Scientist: How can a small helical binder grip a site that mixes aromatic side chains with acidic and polar loops? The target is an NlpC/P60 domain-containing protein from Desulfitobacterium sp.

Target: MPEDNTISVVEASQTASTSLTPRPQTPTQTSVSRSTTGQKSIASTSNQKAAAIISTAKKYIGVNYVWGGTTPSGFDCSGYTQYVFAQNGISLPRISRDQFDKGQAVSFGNLKAGDLVFFSLDNDKVIDHVGIYIGNGEFINASTSKGVTIYPLGSYWKSHFVGAKRVL

Starting minibinder: GEESSLSESEKRIMKNRLYRSYNRFEPEMKRVFKELAKRTGNSEAADRALEAYMMKQKKIFTKMEERIDRL

Folding the sequences together gives this model.
């Protein structure tokens, strides 16, 4: 009886592989084993900072949401971003609205790993939530329901999106 | 005289009480919404509803926190 107990209908096709698209063949995987023995790239400094931010951010997946929390014993949304960036030498203000005043504005279509993403979860355009874009249409954040976790920037999060800032 | 307002330590104490109240409240609501998920069979919708509800409560508490900072 598929009646009244309708299960969540939205299970994005995580199973639907992206390689199924009619996209022409690409080289297998150019990043299989590259060697970084070579020269440092000055142009990649911001990429290195973004990678460090993401690496730090992922260390705390599963940490519980605690309002007022700014350490790995418990985070709120802006305390989490503040901590992750501070571990990487970048100071952010305590509250998400003030974090939105920092850095360079970034449009949704120009998001890069390490950008801060800001939301209004009650859709009044007043920022009440912040996370870190990690690439591939995903962001990491301290959520009340799951603690520090990764979400896709799907239709729900897009509909609450207010803006993004690049502080790297 | 500027000692008419609260000290920084007094403000910290008041804010910590707000945080504790919110953080005690959150597990109770999590339990309510989990029960709702069981009855409806839709845990993802319940998680989203919990998240939205708690963020609305946090906005209210944040206004109280801001008022404490101005004391």
């Amino acid at each position: 009886m598929p009646e009244d107990n309708t299960i969540s209908v939205v299970e994005a096709s995580q199973t639907a592989s992206t390689s199924l698209t009619p996209r022409p063949q690409t080289p297998t995987q150019t990043s299989v084993s590259r060697s970084t023995t070579g020269q440092k790239s000055i142009a990649s400094t911001s990429n290195q900072k973004a990678a460090a931010i993401i690496s730090t951010a992922k260390k705390y997946i599963g940490v519980n949401y605690v309002w007022g929390g700014t350490t790995p014993s418990g985070f709120d949304c802006s305390g989490y971003t503040q901590y992750v960036f501070a571990q990487n030498g970048i100071s952010l203000p305590r509250i998400s609205r003030d974090q939105f005043d920092k850095g360079q504005a970034v449009s949704f279509g120009n998001l890069k790993a390490g950008d801060l993403v800001f939301f209004s979860l009650d859709n009044d355009k007043v920022i009440d939530h912040v996370g870190i874009y990690i690439g591939n249409g995903e962001f990491i954040n301290a959520s009340t329901s799951k603690g520090v976790t990764i979400y896709p920037l799907g239709s729900y999060w897009k509909s609450h999106f207010v803006g993004a800032k690049r502080v790297l | 005289g500027e000692e008419s307002s609260l000290s920084e330590s007094e403000k910290r104490i008041m804010k910590n009480r707000l945080y504790r109240s919110y953080n005690r409240f959150e597990p109770e609501m999590k339990r309510v919404f989990k029960e709702l998920a069981k009855r409806t069979g839709n845990s993802e919708a319940a998680d989203r509803a919990l998240e939205a509800y708690m963020m609305k409560q946090k906005k209210i508490f944040t206004k109280m926190e801001e008022r404490i900072d101005r004391l």

Colleague: Every structure and outcome here is computed, with nothing measured. Initially, the binder's first helix gathers around target Trp67, while its second also reaches the target's Thr144 and Ser145 loop and acidic Asp122, Asp124 and Asp128.

Scientist: What does Asn23Met/Leu50Thr do to the binder?

Colleague: It scores far below the start. Binder Asn23 originally hydrogen-bonds to target Trp67's backbone, which methionine's side chain cannot mimic, and Leu50 rests against target Ser145. Either loss could matter, but the variant has no reliable placement.

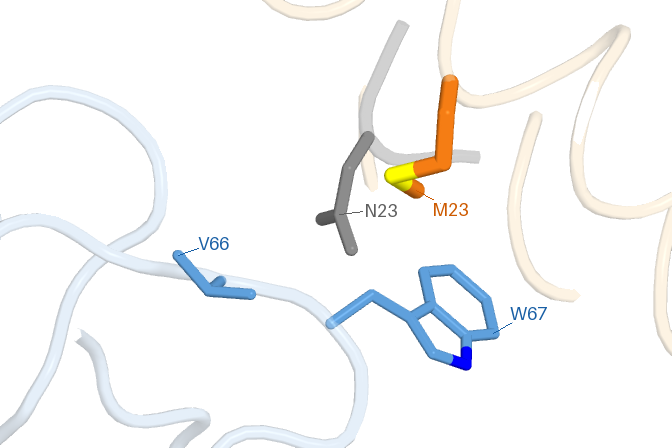
Asn23Met, with the old side chain gray, the new orange, and target Val66 and Trp67 blue. Each close-up shows one of several predicted models, with close polar atoms joined by dashes; the text goes by what most predictions agree on, which may be fewer bonds.

Scientist: And Asn23Asp/Glu65Arg?

Colleague: This also falls far behind in the prediction, with no dependable pose. Aspartate keeps asparagine's shape but lacks its hydrogen-bond donor, a plausible cost. However, binder Glu65, which grazes target Trp67, reverses charge simultaneously.

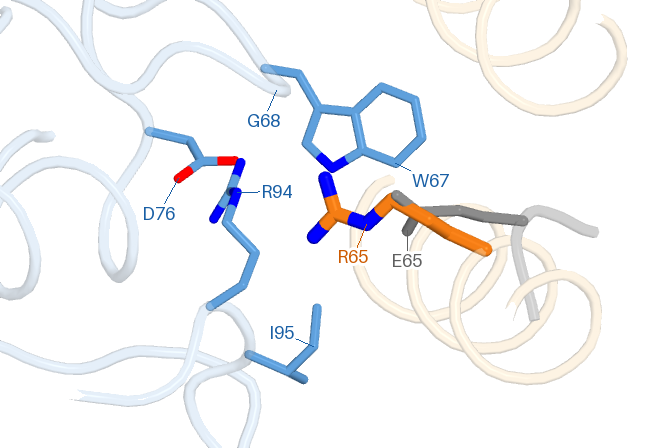
Glu65Arg with target Trp67, Asp76 and Arg94.

Scientist: What about Leu50Thr/Phe61Leu, in the second helix?

Colleague: It is a poorer predicted binder than the start. Smaller side chains may cover less of target Ser145 and Trp67, respectively, though the new arrangement is uncertain.

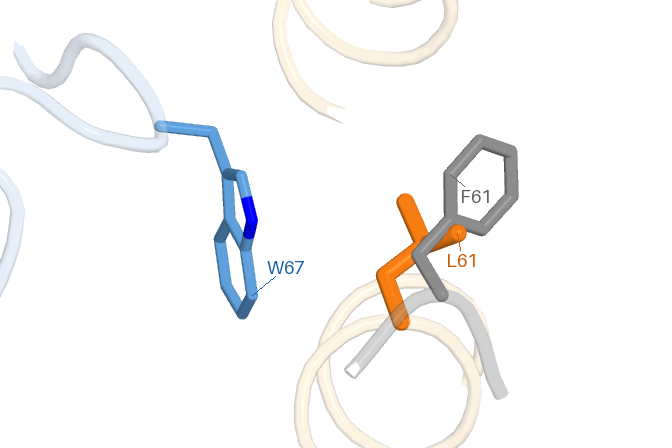
Phe61Leu with target Trp67.

Scientist: How does Glu26Gln/Lys59Leu fare?

Colleague: It scores about level, so the start stays. Binder Leu59 still touches target Asp122 and Asp128 but forfeits lysine's salt bridges to the acidic patch. The binder shifts, and Gln26 hydrogen-bonds to target Tyr65's backbone, possibly compensating.

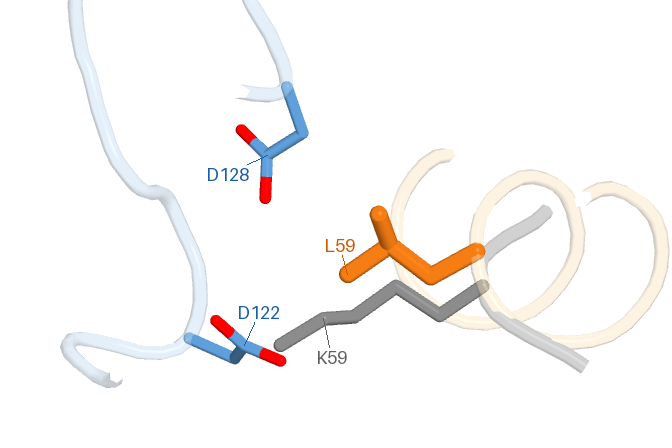
Lys59Leu with target Asp122 and Asp128, the old binder overlaid on the new pose.

Scientist: And Tyr19Trp/Arg48Ile?

Colleague: The calculation disfavors it relative to the start. Binder Tyr19 lies against target Trp67 and Gly68, and Arg48 against target Tyr156. A bulkier ring or a shorter, branched chain might fit poorly, but no trustworthy pose shows which.

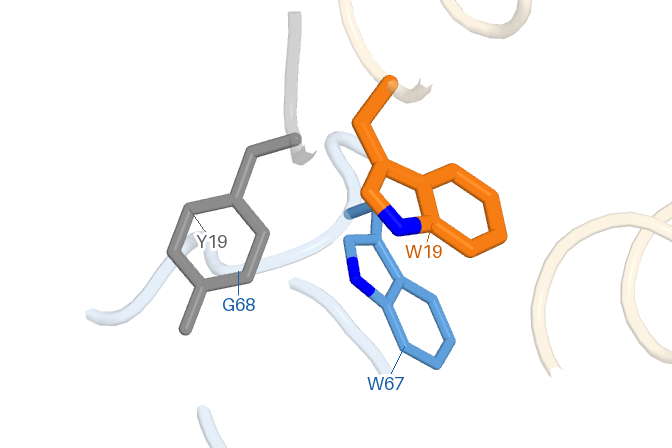
Tyr19Trp with target Trp67 and Gly68.

Scientist: What happens with Tyr19Val/Met55Ala/Thr62Trp?

Colleague: It comes out far ahead in the prediction and becomes the best design so far. Where threonine only brushed the target, Trp62 lies against target Trp67, Arg97 and Asp128. Binder Val19 still meets target Trp67, while Ala55 keeps target Leu121 and adds Asp128. The pose shifts, and binder Glu51 trades hydrogen bonding with target Thr144 for Tyr151. Trimming two side chains while enlarging another may seat the helices better, though no substitution is isolated.

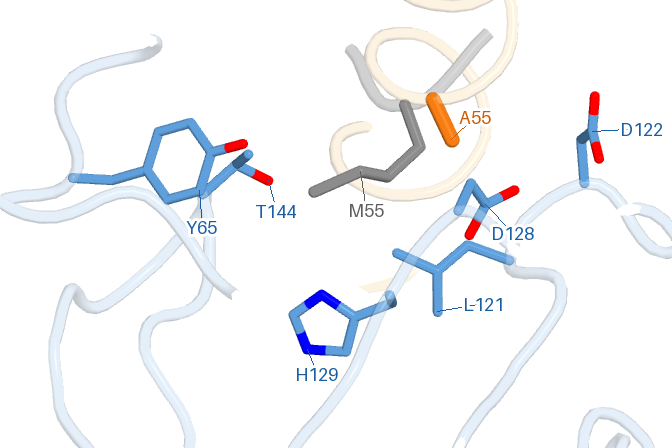
Met55Ala with target Leu121, Asp128 and His129.

Scientist: From that design, what does Val19Tyr/Glu51Met do?

Colleague: It is expected to be a much weaker binder. In a shifted pose, the restored tyrosine finds no steady contact. Binder Met51 meets target Leu121, His129, Ser143 and Trp157 but gives up hydrogen bonds to Ser145 and Tyr151, which nonpolar contact may not repay.

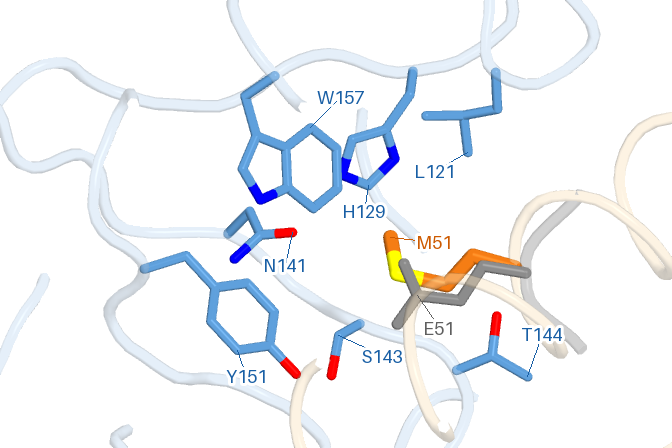
Glu51Met with target Leu121, His129, Tyr151 and Trp157.

Scientist: And Glu51Arg/Lys56Arg?

Colleague: That scores far below the best design so far. Binder Arg51 hydrogen-bonds to target Tyr151 and Tyr156 but leaves Ser145, while Arg56 settles against target Asp122. Binder Asp47 loses its salt bridge to target Lys146, so the charge reversal may disrupt this polar region.

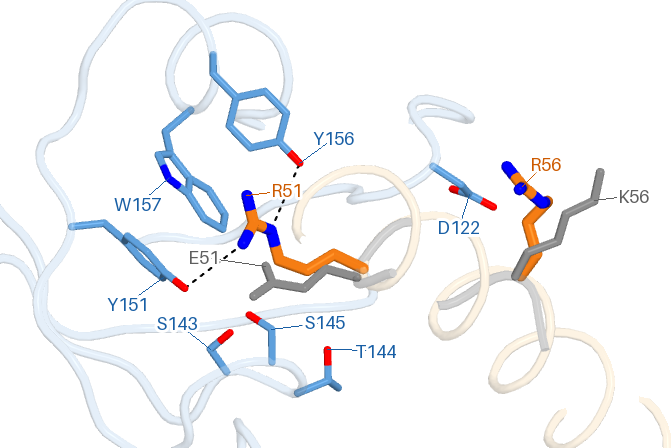
Glu51Arg/Lys56Arg with target Asp122, Ser145, Tyr151 and Tyr156.

Scientist: What about Leu50Ala/Met54Gln?

Colleague: It is strongly disfavored by the calculation, and its placement is unresolved. Binder Leu50 covers target Ser145, and Met54 skims target Thr144. That loop may need nonpolar bulk beside it, which both substitutions reduce.

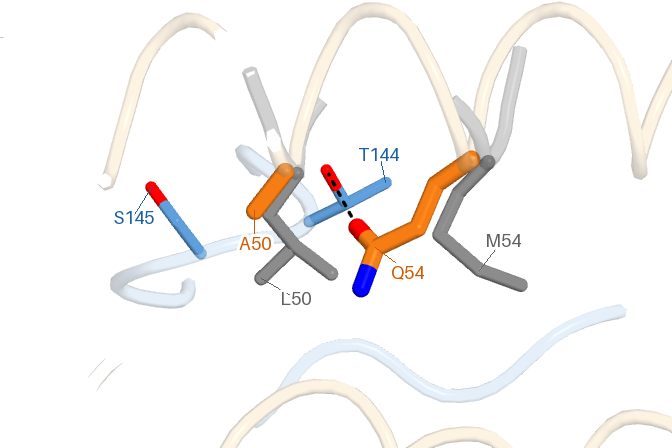
Leu50Ala/Met54Gln with target Thr144 and Ser145.

Scientist: How does Asn23Ala/Asp47Leu/Glu51Phe compare?

Colleague: It lands far behind in the prediction. These substitutions remove the polar groups that bond to the target's Trp67 backbone, Lys146, Ser145 and Tyr151. That probably matters, but without a credible pose the blame cannot be divided.

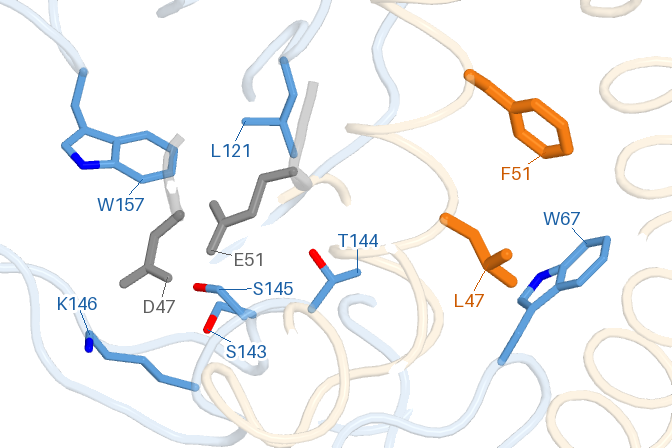
Asp47Leu/Glu51Phe with target Ser145, Lys146 and Trp157, the variant overlaid on the earlier pose.

Scientist: And Lys56Arg/Lys58Leu?

Colleague: This is a better predicted binder, and both substitutions carry forward. Binder Leu58 stays against target Trp67, giving up lysine's hydrogen bonds to target Tyr65 and the Asp128 backbone. Leucine may avoid the cost of burying a charge beside the ring. Binder Arg56, like the lysine before it, only grazes target Asp122, though its contribution cannot be excluded.

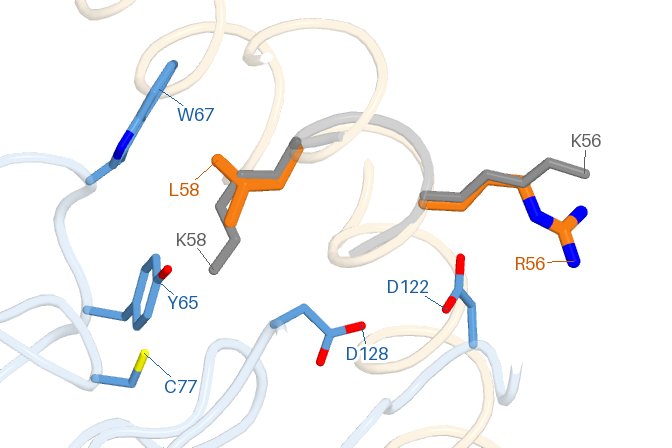
Lys56Arg/Lys58Leu with target Tyr65, Trp67, Asp122 and Asp128.

Scientist: What does Glu26Lys/Leu50Phe do?

Colleague: It scores above the best design so far and replaces it. Binder Lys26 lies along target Tyr65 and Thr144, where glutamate hardly reached. Binder Phe50 spans target Thr144 as well as Ser145, and Arg48 gains contact with target Tyr151 and Trp157. Broader coverage plausibly explains the pair's gain.

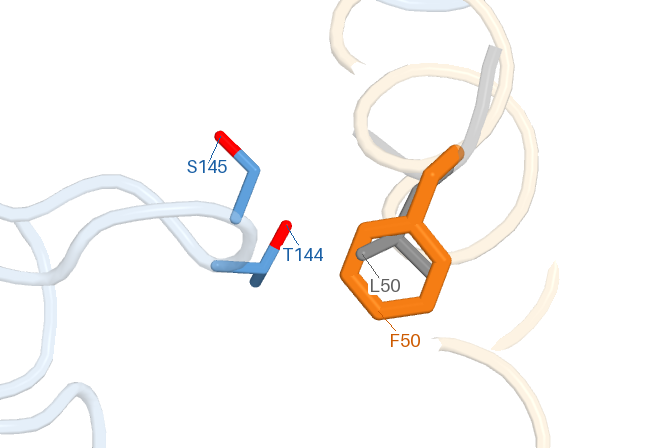
Leu50Phe with target Thr144 and Ser145.

Scientist: What about Leu18Val/Arg56Leu?

Colleague: It is a much poorer predicted binder. Both original binder residues are peripheral. Binder Val18 and Trp62 actually gain contact with target Trp67, Leu56 still skims target Asp122, and Ala55 loses target Asp128. These contacts do not explain so large a drop.

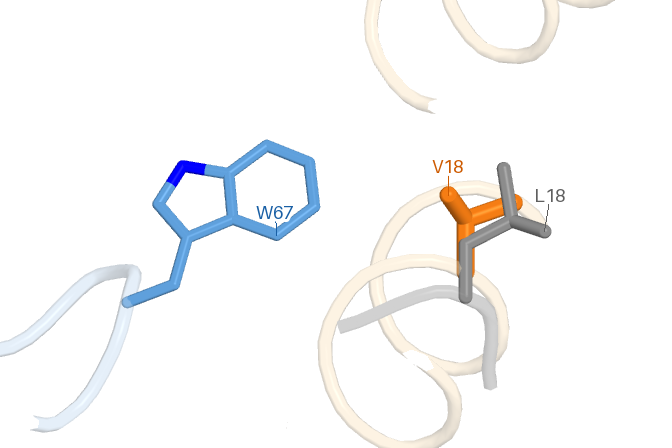
Leu18Val with target Trp67.

Scientist: And Asn23Tyr/Trp62Phe?

Colleague: The calculation puts it far behind. Binder Tyr23 keeps a hydrogen bond to target Trp67's backbone but leans on target Val10 instead of Val66 and Trp67. Binder Phe62 loses tryptophan's contact with target Asp128, and the shifted pose separates Lys26 from target Tyr65 and Thr144. Either size change could be responsible.

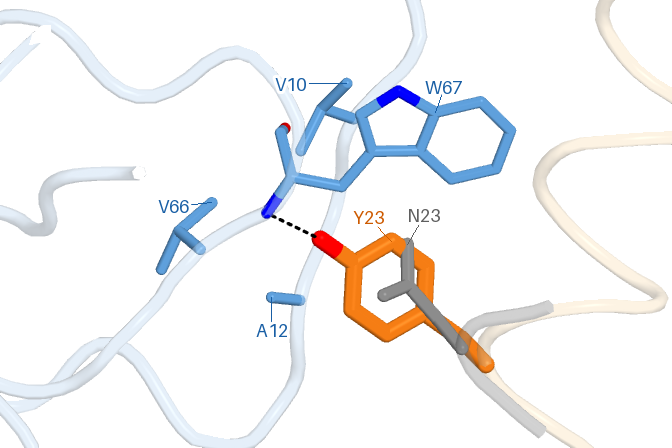
Asn23Tyr with target Val10, Val66 and Trp67, the old binder overlaid on the new pose.

Scientist: How does Tyr22Ile/Ala55Arg fare?

Colleague: It is expected to bind much more weakly, with no reliable pose. Isoleucine removes a binder ring from beside target Trp67, and arginine may be too large for alanine's place against target Leu121 and Asp128, despite the nearby negative charge.

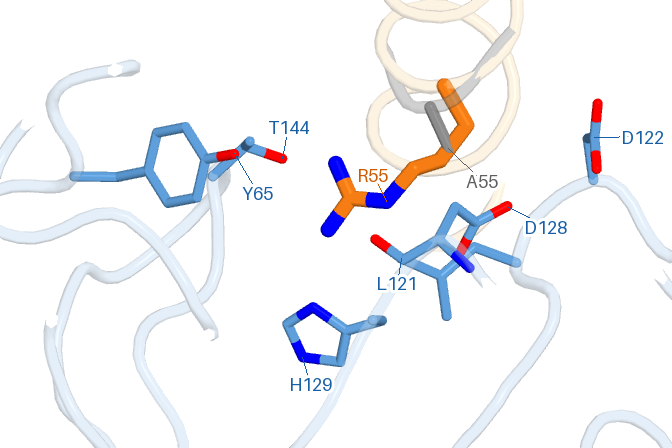
Ala55Arg with target Leu121, Asp122 and Asp128, the variant overlaid on the earlier pose.

Scientist: And Lys26Met/Arg48Phe?

Colleague: It roughly ties in the prediction and is not kept. Although the pose shifts, binder Met26 retains target Tyr65 and Thr144, suggesting that lysine contributes through its hydrocarbon stretch. Binder Phe48 retains target Tyr151, Tyr156 and Trp157, with its backbone bonding to Tyr156 as arginine's hydrogen bond to Tyr151 disappears.

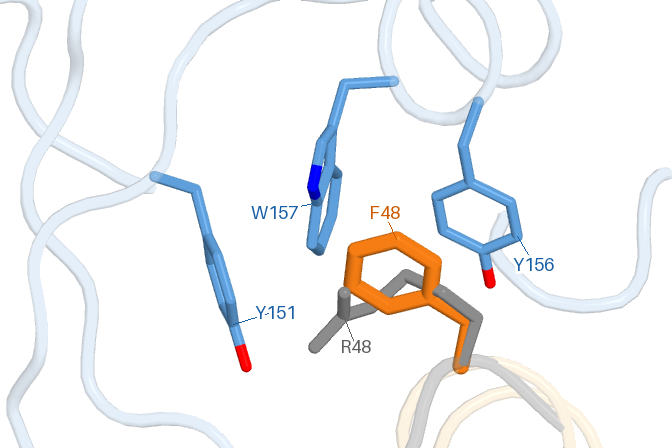
Arg48Phe with target Tyr151, Tyr156 and Trp157, the old binder overlaid on the new pose.

Scientist: Which design is best overall?

Colleague: The one carrying Tyr19Val/Glu26Lys/Leu50Phe/Met55Ala/Lys56Arg/Lys58Leu/Thr62Trp, which scores far above the start and has a confidently predicted interface.

Final design: GEESSLSESEKRIMKNRLVRSYNRFKPEMKRVFKELAKRTGNSEAADRAFEAYMARQLKIFWKMEERIDRL

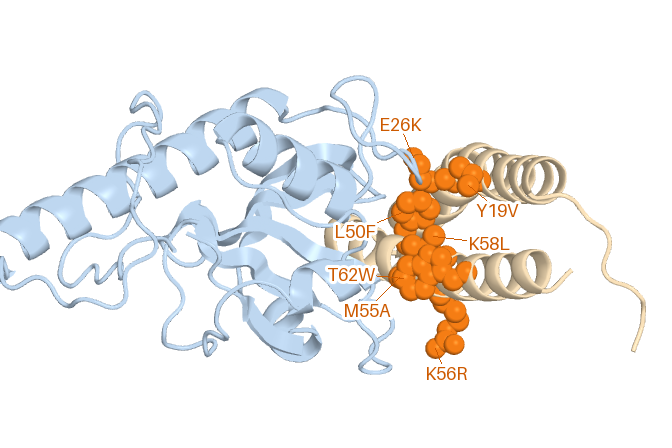
The final complex, with the target pale blue, the binder pale orange and substituted side chains as orange spheres.

Scientist: What does this target want from a binder?

Colleague: The predictions favor surrounding target Trp67 with nonpolar and aromatic side chains, here binder Val19, Tyr22, Leu58 and Phe61, while Asn23 bonds to that tryptophan's backbone. Near target Asp128, they favor small Ala55 together with large Trp62. Binder Lys59 pairs with the acidic patch, although one variant loses it without net cost.

Around target Thr144, Ser145 and Lys146, they favor coverage from binder Lys26, Phe50 and Met54, plus acidic Asp47 and Glu51 for polar bonds. The target's Tyr151, Tyr156 and Trp157 appear to accept arginine or phenylalanine at binder position 48.

The calculations argue against replacing binder Asn23 or Glu51, shrinking positions 50 or 62, crowding position 55, or removing rings beside target Trp67. Because every variant combines substitutions, each of these preferences remains an inference.